# Mutating a minibinder against a Desulfobacterales adhesin

The target is an adhesin from Desulfobacterales, possibly a single domain of it.

Target sequence: MINVSKPAQEQVRMYFEGKEIAPIRIFLNSGGCGGPSLAMALDEKKDTDDVFTFDDIEYVIDKDLLEKAGPVDIDFEGTGFRLESGLKPTGGCTGCSGGTCGS

Starting binder: SNYLLAPYGITRADARSIRRELRRLIRGVRAGDRSVTEAQFERLRRRLERMGAAVAAIAKDESDEAKYYKSEWFDMDVARNAAWRRFEAMKAAQ

A model of the two together, with the target as the first chain:
Amino acid sequence: MINVSKPAQEQVRMYFEGKEIAPIRIFLNSGGCGGPSLAMALDEKKDTDDVFTFDDIEYVIDKDLLEKAGPVDIDFEGTGFRLESGLKPTGGCTGCSGGTCGS
Amino acid sequence: SNYLLAPYGITRADARSIRRELRRLIRGVRAGDRSVTEAQFERLRRRLERMGAAVAAIAKDESDEAKYYKSEWFDMDVARNAAWRRFEAMKAAQ
């Protein structure tokens, strides 16, 4: 399940004013030594995605990633987006190079 | 690599520099700092526009490095838009 806060929805809506609306992909950023974290970018929908719509904006996420992340909460606090999930950041450099996230 | 966008004049150091400039302007607008100017926002807009063009050129690249630039650009451009709208509202209230 994905939840997008009202402030985040408003910022995304205002961002797309006067622009072609495009899906927003939520994905796992490998990151550095802080471990993997969720991030967002513009992208097209894929057959492997789950699609969630808030305020007529589509948020897409790979089905396997959503299963591992559990609930995803998206917020916006003036300096940018903040994504929280059930993924547990681990210390050290154990990101995607280790091949497993979550288990 | 750290240089995926280097042919477009964009490196990770450039992205970090843009982020620092953005954060400084955001703080100034939120504090009502009268030294914040349209020219500073225009400079930031041009830097992000150049980065956006470079990101568009790698749209089909799915490497972790490409994902870094795509997400950094989108996050910064959304934040810039929000700060600019707040800045315009402050000017209109004067």

All structures and binding changes here are computational predictions, unconfirmed by measurement.

## Aspartate 75 to asparagine, aspartate 77 to arginine, asparagine 81 to histidine

For this variant, mutated in the binder's third helix, predicted affinity declines. Asp77 forms a salt bridge with target Lys19, whereas arginine puts like charges together, a plausible cost. Position 81 also stops packing on target Tyr15, while Asn75 keeps the hydrogen bond to target Phe81's backbone. The starting binder remains the working design.

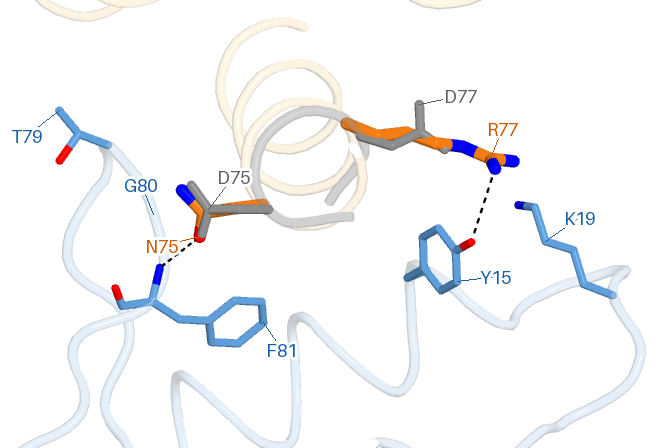
Aspartate 77 to arginine and aspartate 75 to asparagine near target Tyr15, Lys19 and Phe81, with old side chains gray, new ones orange and target residues blue. Dashes in these pictures mark polar contacts in a single prediction; some don't hold up in repeat predictions, and the text doesn't count them.

## Serine 71 to threonine, phenylalanine 74 to tyrosine

Modelled with the target, this variant is seemingly a much weaker binder. Phe74, in helix 3, nestles among target Tyr15, Ile24, Met40, Ala41, Leu42 and Phe81; tyrosine loses Ile24 and Phe81. Position 71 shifts from target Phe27 to Ala39. Either mutation could be responsible, and neither is kept.

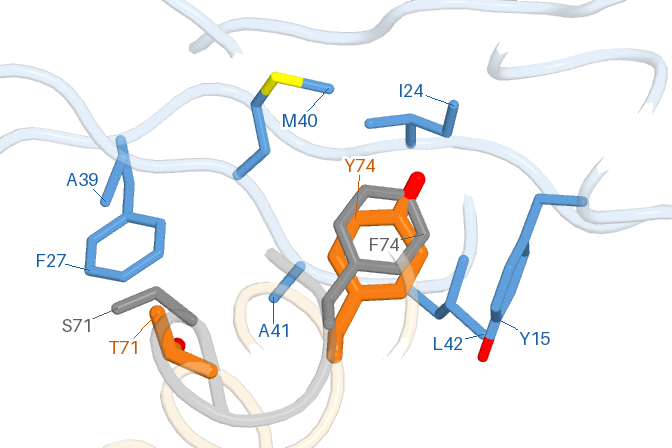
Phenylalanine 74 to tyrosine and serine 71 to threonine, with target Tyr15, Ile24, Phe27 and Ala39.

## Phenylalanine 74 to tyrosine

Probably, this mutation alone leaves the binder holding the target far less tightly, and it is discarded. The model no longer settles on a reliable placement. Tyrosine adds only a hydroxyl, which suggests that this largely hydrophobic pocket lacks room or a hydrogen-bonding partner for it.

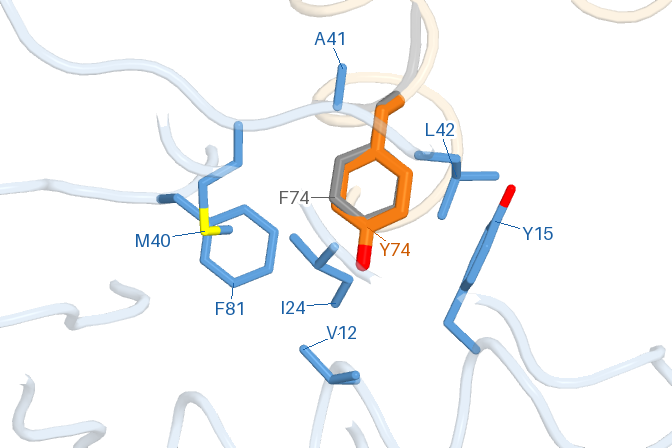
Phenylalanine 74 to tyrosine, laid onto the earlier pose among target Tyr15, Ile24, Leu42 and Phe81.

## Serine 71 to aspartate, valine 78 to threonine

This pair is a large predicted loss for binding and is dropped. The binder docks differently: position 78 leaves target Tyr15, Phe76 and Phe81 for Ala41, and position 71 leaves target Phe27 for a salt bridge with Lys19. Both mutations add polarity against aromatic rings, which may disfavor the original pose.

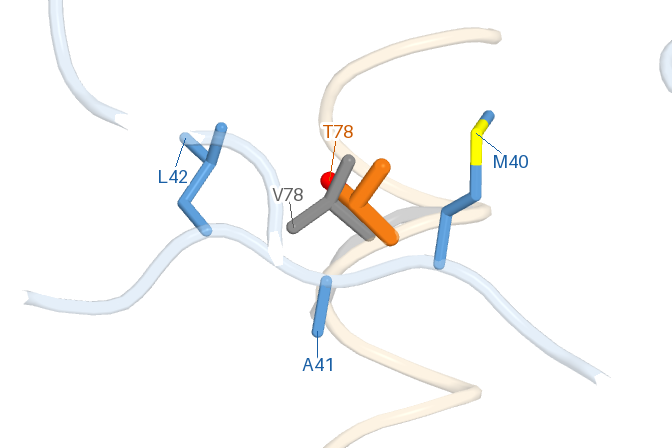
Valine 78 to threonine near target Met40, Ala41 and Leu42, with the old binder laid onto the new pose.

## Alanine 15 to valine

For the alanine 15 to valine variant, predicted affinity improves. Neither side chain at this helix 1 position touches the target consistently, so contacts do not explain the result. This becomes the working design.

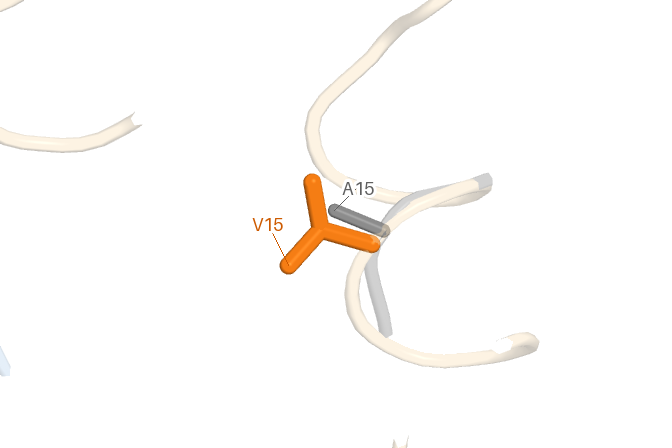
Alanine 15 to valine, with no target residue close enough to draw.

## Valine 78 to alanine

In the modelled complex, this variant appears to bind more weakly. Valine reaches target Tyr15, Phe76 and Phe81, but alanine reaches only Phe81. The smaller side chain probably leaves this aromatic hollow underfilled, and valine stays.

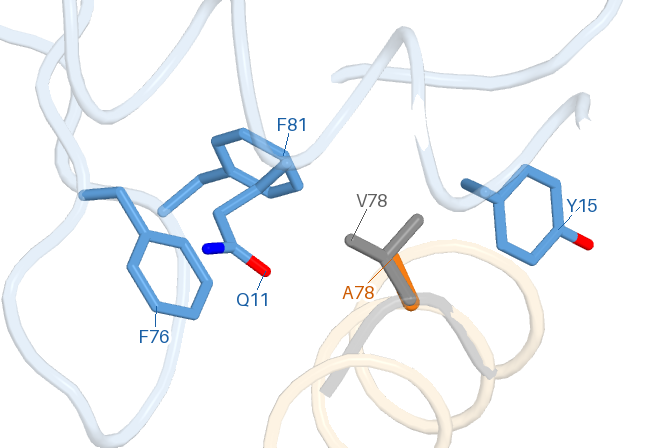
Valine 78 to alanine, facing target Tyr15, Phe76 and Phe81.

## Arginine 12 to glutamate, serine 71 to alanine, asparagine 81 to histidine

Together, these mutations probably tighten binding, and all join the working design. Ala71 still rests on target Phe27, without serine's polar hydroxyl. His81 preserves packing on target Tyr15 and adds a hydrogen bond to Lys19. Position 12, in helix 1, has no lasting contact either way. Credit cannot be divided, and His81 also appeared in the first, weaker-ranked variant.

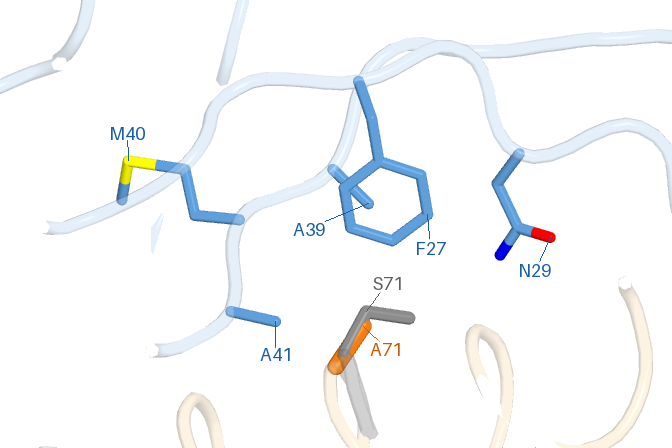
Serine 71 to alanine, beside target Phe27, Asn29 and Ala39.

## Alanine 56 to glutamate

Alanine 56 to glutamate is predicted to be roughly binding-neutral. This helix 2 position makes no stable target contact before or after, consistent with the added charge mattering little. The working design is unchanged.

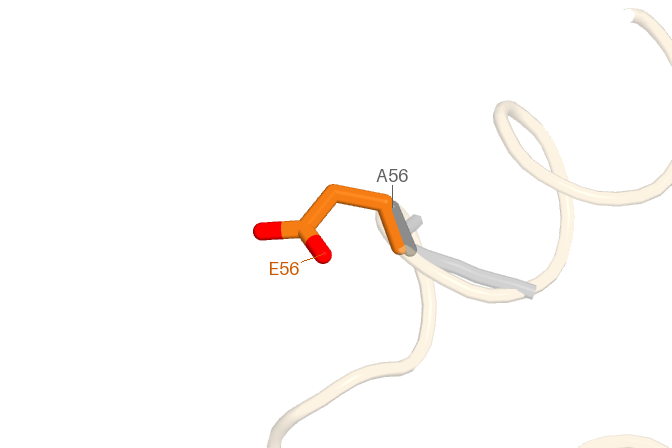
Alanine 56 to glutamate, with no target residue near enough to show.

## Aspartate 75 to asparagine, alanine 79 to arginine, alanine 82 to isoleucine

For this variant, computed affinity falls. Where Ala79 only grazes the target, arginine hydrogen-bonds to target Thr79, and Ile82 adds target Gln11 to its Phe76 contact. However, binder Phe74 and position 75 both lose target Phe81. The bulkier residues may unseat the helix despite their new contacts. None is kept.

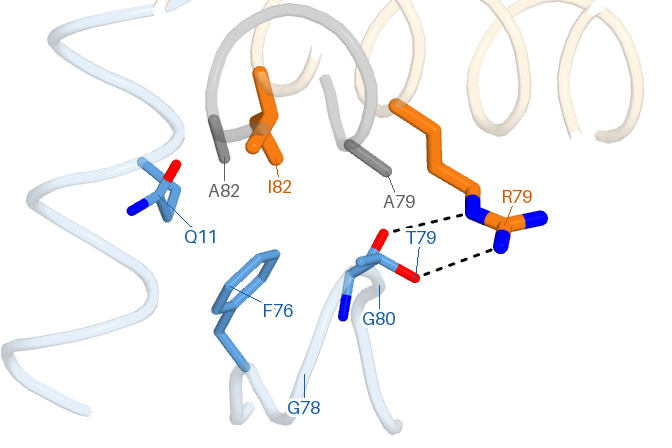
Alanine 79 to arginine and alanine 82 to isoleucine, near target Gln11, Phe76 and Thr79.

## Tyrosine 68 to tryptophan

Modelled in complex, this variant seems about the same as a binder. Either ring, on helix 3, merely brushes target Asn29. Binder Trp73 regains an earlier contact with target Leu42, without evident benefit. Tyrosine stays in the working design.

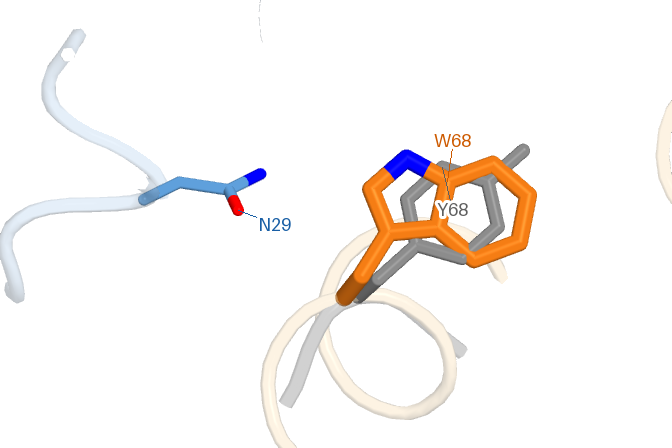
Tyrosine 68 to tryptophan, next to target Asn29.

## Alanine 79 to histidine, histidine 81 to glutamine

These mutations probably leave the binder gripping far less tightly, and both are dropped. Gln81 retains target Tyr15 but loses the hydrogen bond to Lys19. His79 presses against target Thr79 and Gly80, while binder Phe74 and Asp75 lose target Phe81. As with arginine, bulk at position 79 may displace the neighboring interface.

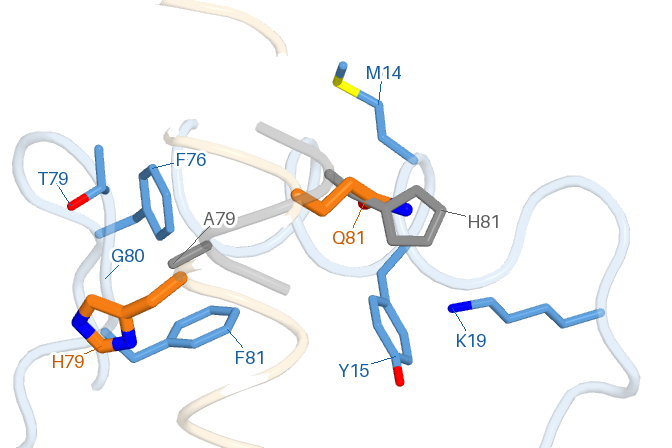
Histidine 81 to glutamine and alanine 79 to histidine, with target Tyr15, Lys19, Thr79 and Gly80.

## Glutamate 62 to lysine, tyrosine 68 to asparagine, alanine 82 to threonine

This combination is a predicted loss for binding and is set aside. Reversing the charge at loop position 62 removes a salt bridge with target Lys46, though also a repulsion from Asp43. Asn68 hydrogen-bonds to target Asn29, and Thr82 adds target Thr79 to its packing. The lost bridge or crowding at 82 could outweigh these additions.

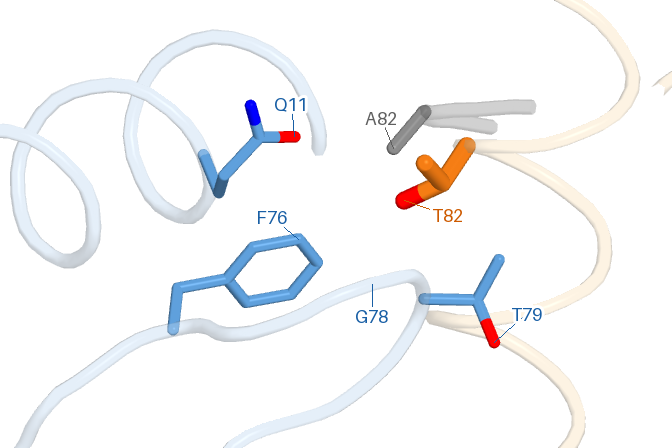
Alanine 82 to threonine, near target Phe76 and Thr79.

## Arginine 19 to glutamate, aspartate 75 to alanine

For this variant, predicted affinity holds about steady. Helix 1 loses a glancing contact with target Thr79, and Ala75 cannot make aspartate's hydrogen bond to target Phe81's backbone. That bond seems dispensable, although binder Asp77 regains its salt bridge with target Lys19 and may compensate. Neither mutation is adopted.

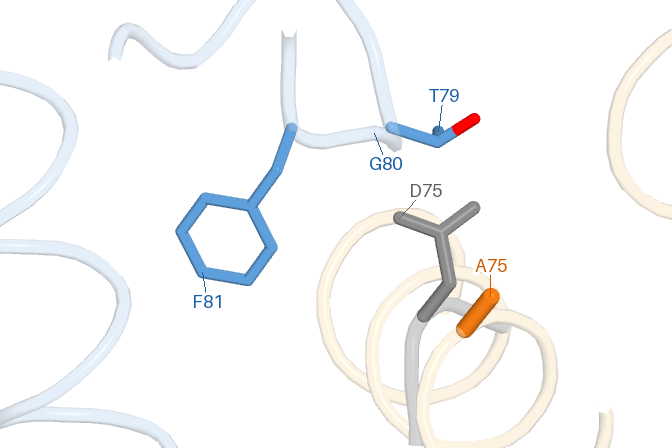
Aspartate 75 to alanine, near target Thr79, Gly80 and Phe81.

## Isoleucine 26 to threonine, valine 78 to leucine

In the model, this variant is seemingly a weaker binder and is not kept. Ile26, in helix 1, lies against target Gly78 and Thr79; threonine retains only Thr79. Leucine keeps valine's aromatic partners and extends to target Gln11 and Val12. It may overfill the hollow, or the lost helix 1 packing may be the cost.

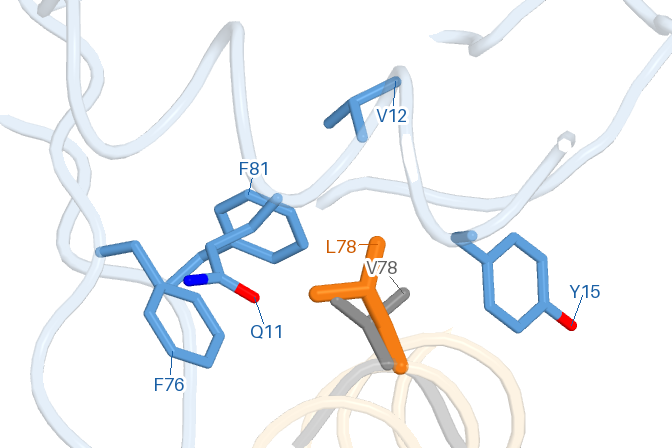
Valine 78 to leucine, among target Gln11, Val12, Tyr15, Phe76 and Phe81.

## Glutamate 62 to aspartate, lysine 67 to tyrosine

Probably, this pair leaves binding about as tight as before. The shorter Asp62 loses the salt bridge with target Lys46 and the repulsion from Asp43. Tyr67, in helix 3, keeps lysine's packing on target Phe27, adds Arg25 and hydrogen-bonds to Asp43. These effects may cancel, and the working design stands.

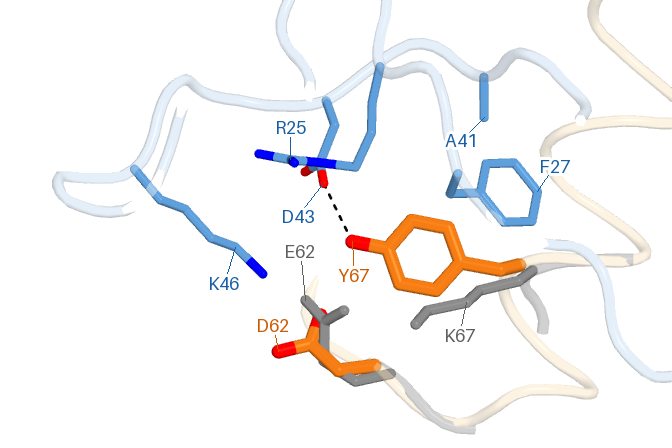
Lysine 67 to tyrosine and glutamate 62 to aspartate, with target Arg25, Phe27, Asp43 and Lys46.

## Tyrosine 3 to asparagine, tyrosine 68 to tryptophan

This pair is a predicted gain for binding and enters the working design. Loop position 3 has no persistent target contact either way, and Trp68 still only skims target Asn29. Tryptophan alone made little difference, pointing to Asn3 or the combination, but the contacts offer no explanation.

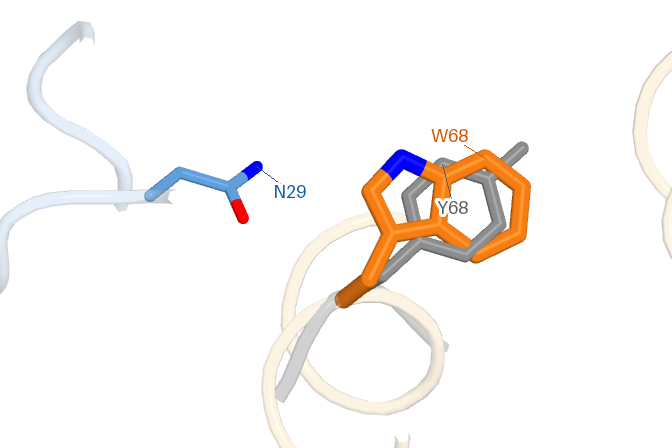
Tyrosine 68 to tryptophan, beside target Asn29.

## Valine 78 to phenylalanine, alanine 82 to asparagine, arginine 85 to threonine

For this variant, predicted affinity declines, and the mutations are dropped. Phe78, like leucine, extends to target Gln11 and Val12. Asn82 hydrogen-bonds to target Gln11, while position 85 loses that bond but keeps target Met14. Binder Phe74 and Asp75 lose target Phe81, suggesting that added bulk disturbs the central packing.

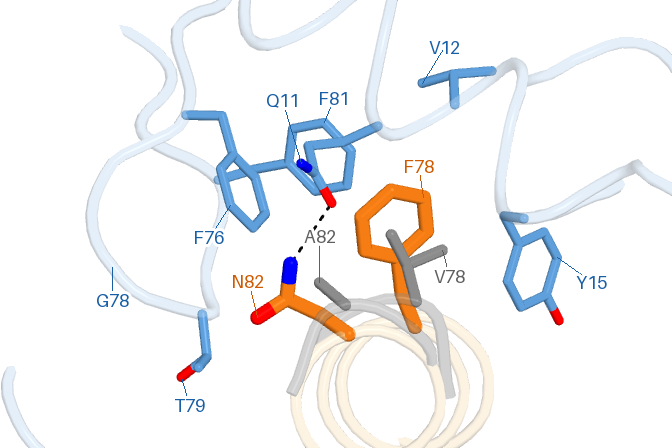
Valine 78 to phenylalanine and alanine 82 to asparagine, near target Gln11, Val12, Phe76 and Phe81.

## The final design and what the target wants

The best design carries Asn3, Glu12, Val15, Trp68, Ala71 and His81, and is predicted to bind far better than the start, with a confidently modelled interface.

Final binder: SNNLLAPYGITEADVRSIRRELRRLIRGVRAGDRSVTEAQFERLRRRLERMGAAVAAIAKDESDEAKWYKAEWFDMDVARHAAWRRFEAMKAAQ

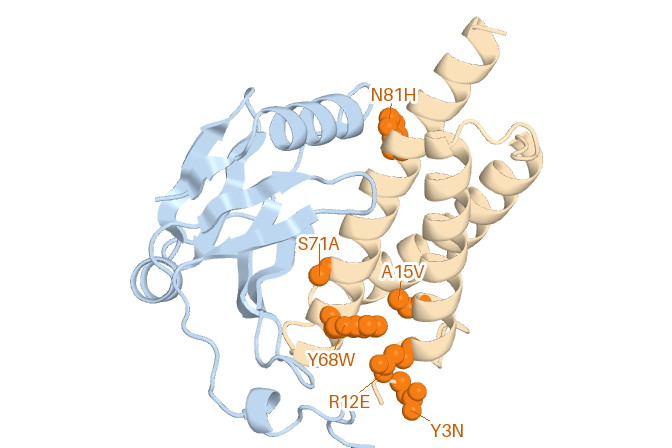
The final complex, with the target pale blue, the binder pale orange and side chains that differ from the start as orange spheres.

The predictions favor an interface carried by helix 3, with phenylalanine at 74 in the target's hydrophobic pocket and valine at 78 against target Tyr15, Phe76 and Phe81. Tyrosine at 74 and alanine at 78 are each disfavored alone; larger or more polar residues at 78 fare poorly in combination.

Evidence elsewhere comes from combined mutations. It favors small alanines at 71, 79 and 82, with Asp77 and His81 against target Tyr15, and cautions against positive charge at 77 near target Lys19. Ile26 on target Gly78 and Thr79, Glu62 by target Lys46, and Arg85 by target Gln11 and Met14 are reasonable to retain, while 68 and 75 appear tolerant. Avoid adding bulk simply to make contacts: such variants often have lower predicted affinity, and some predicted gains arise away from the interface.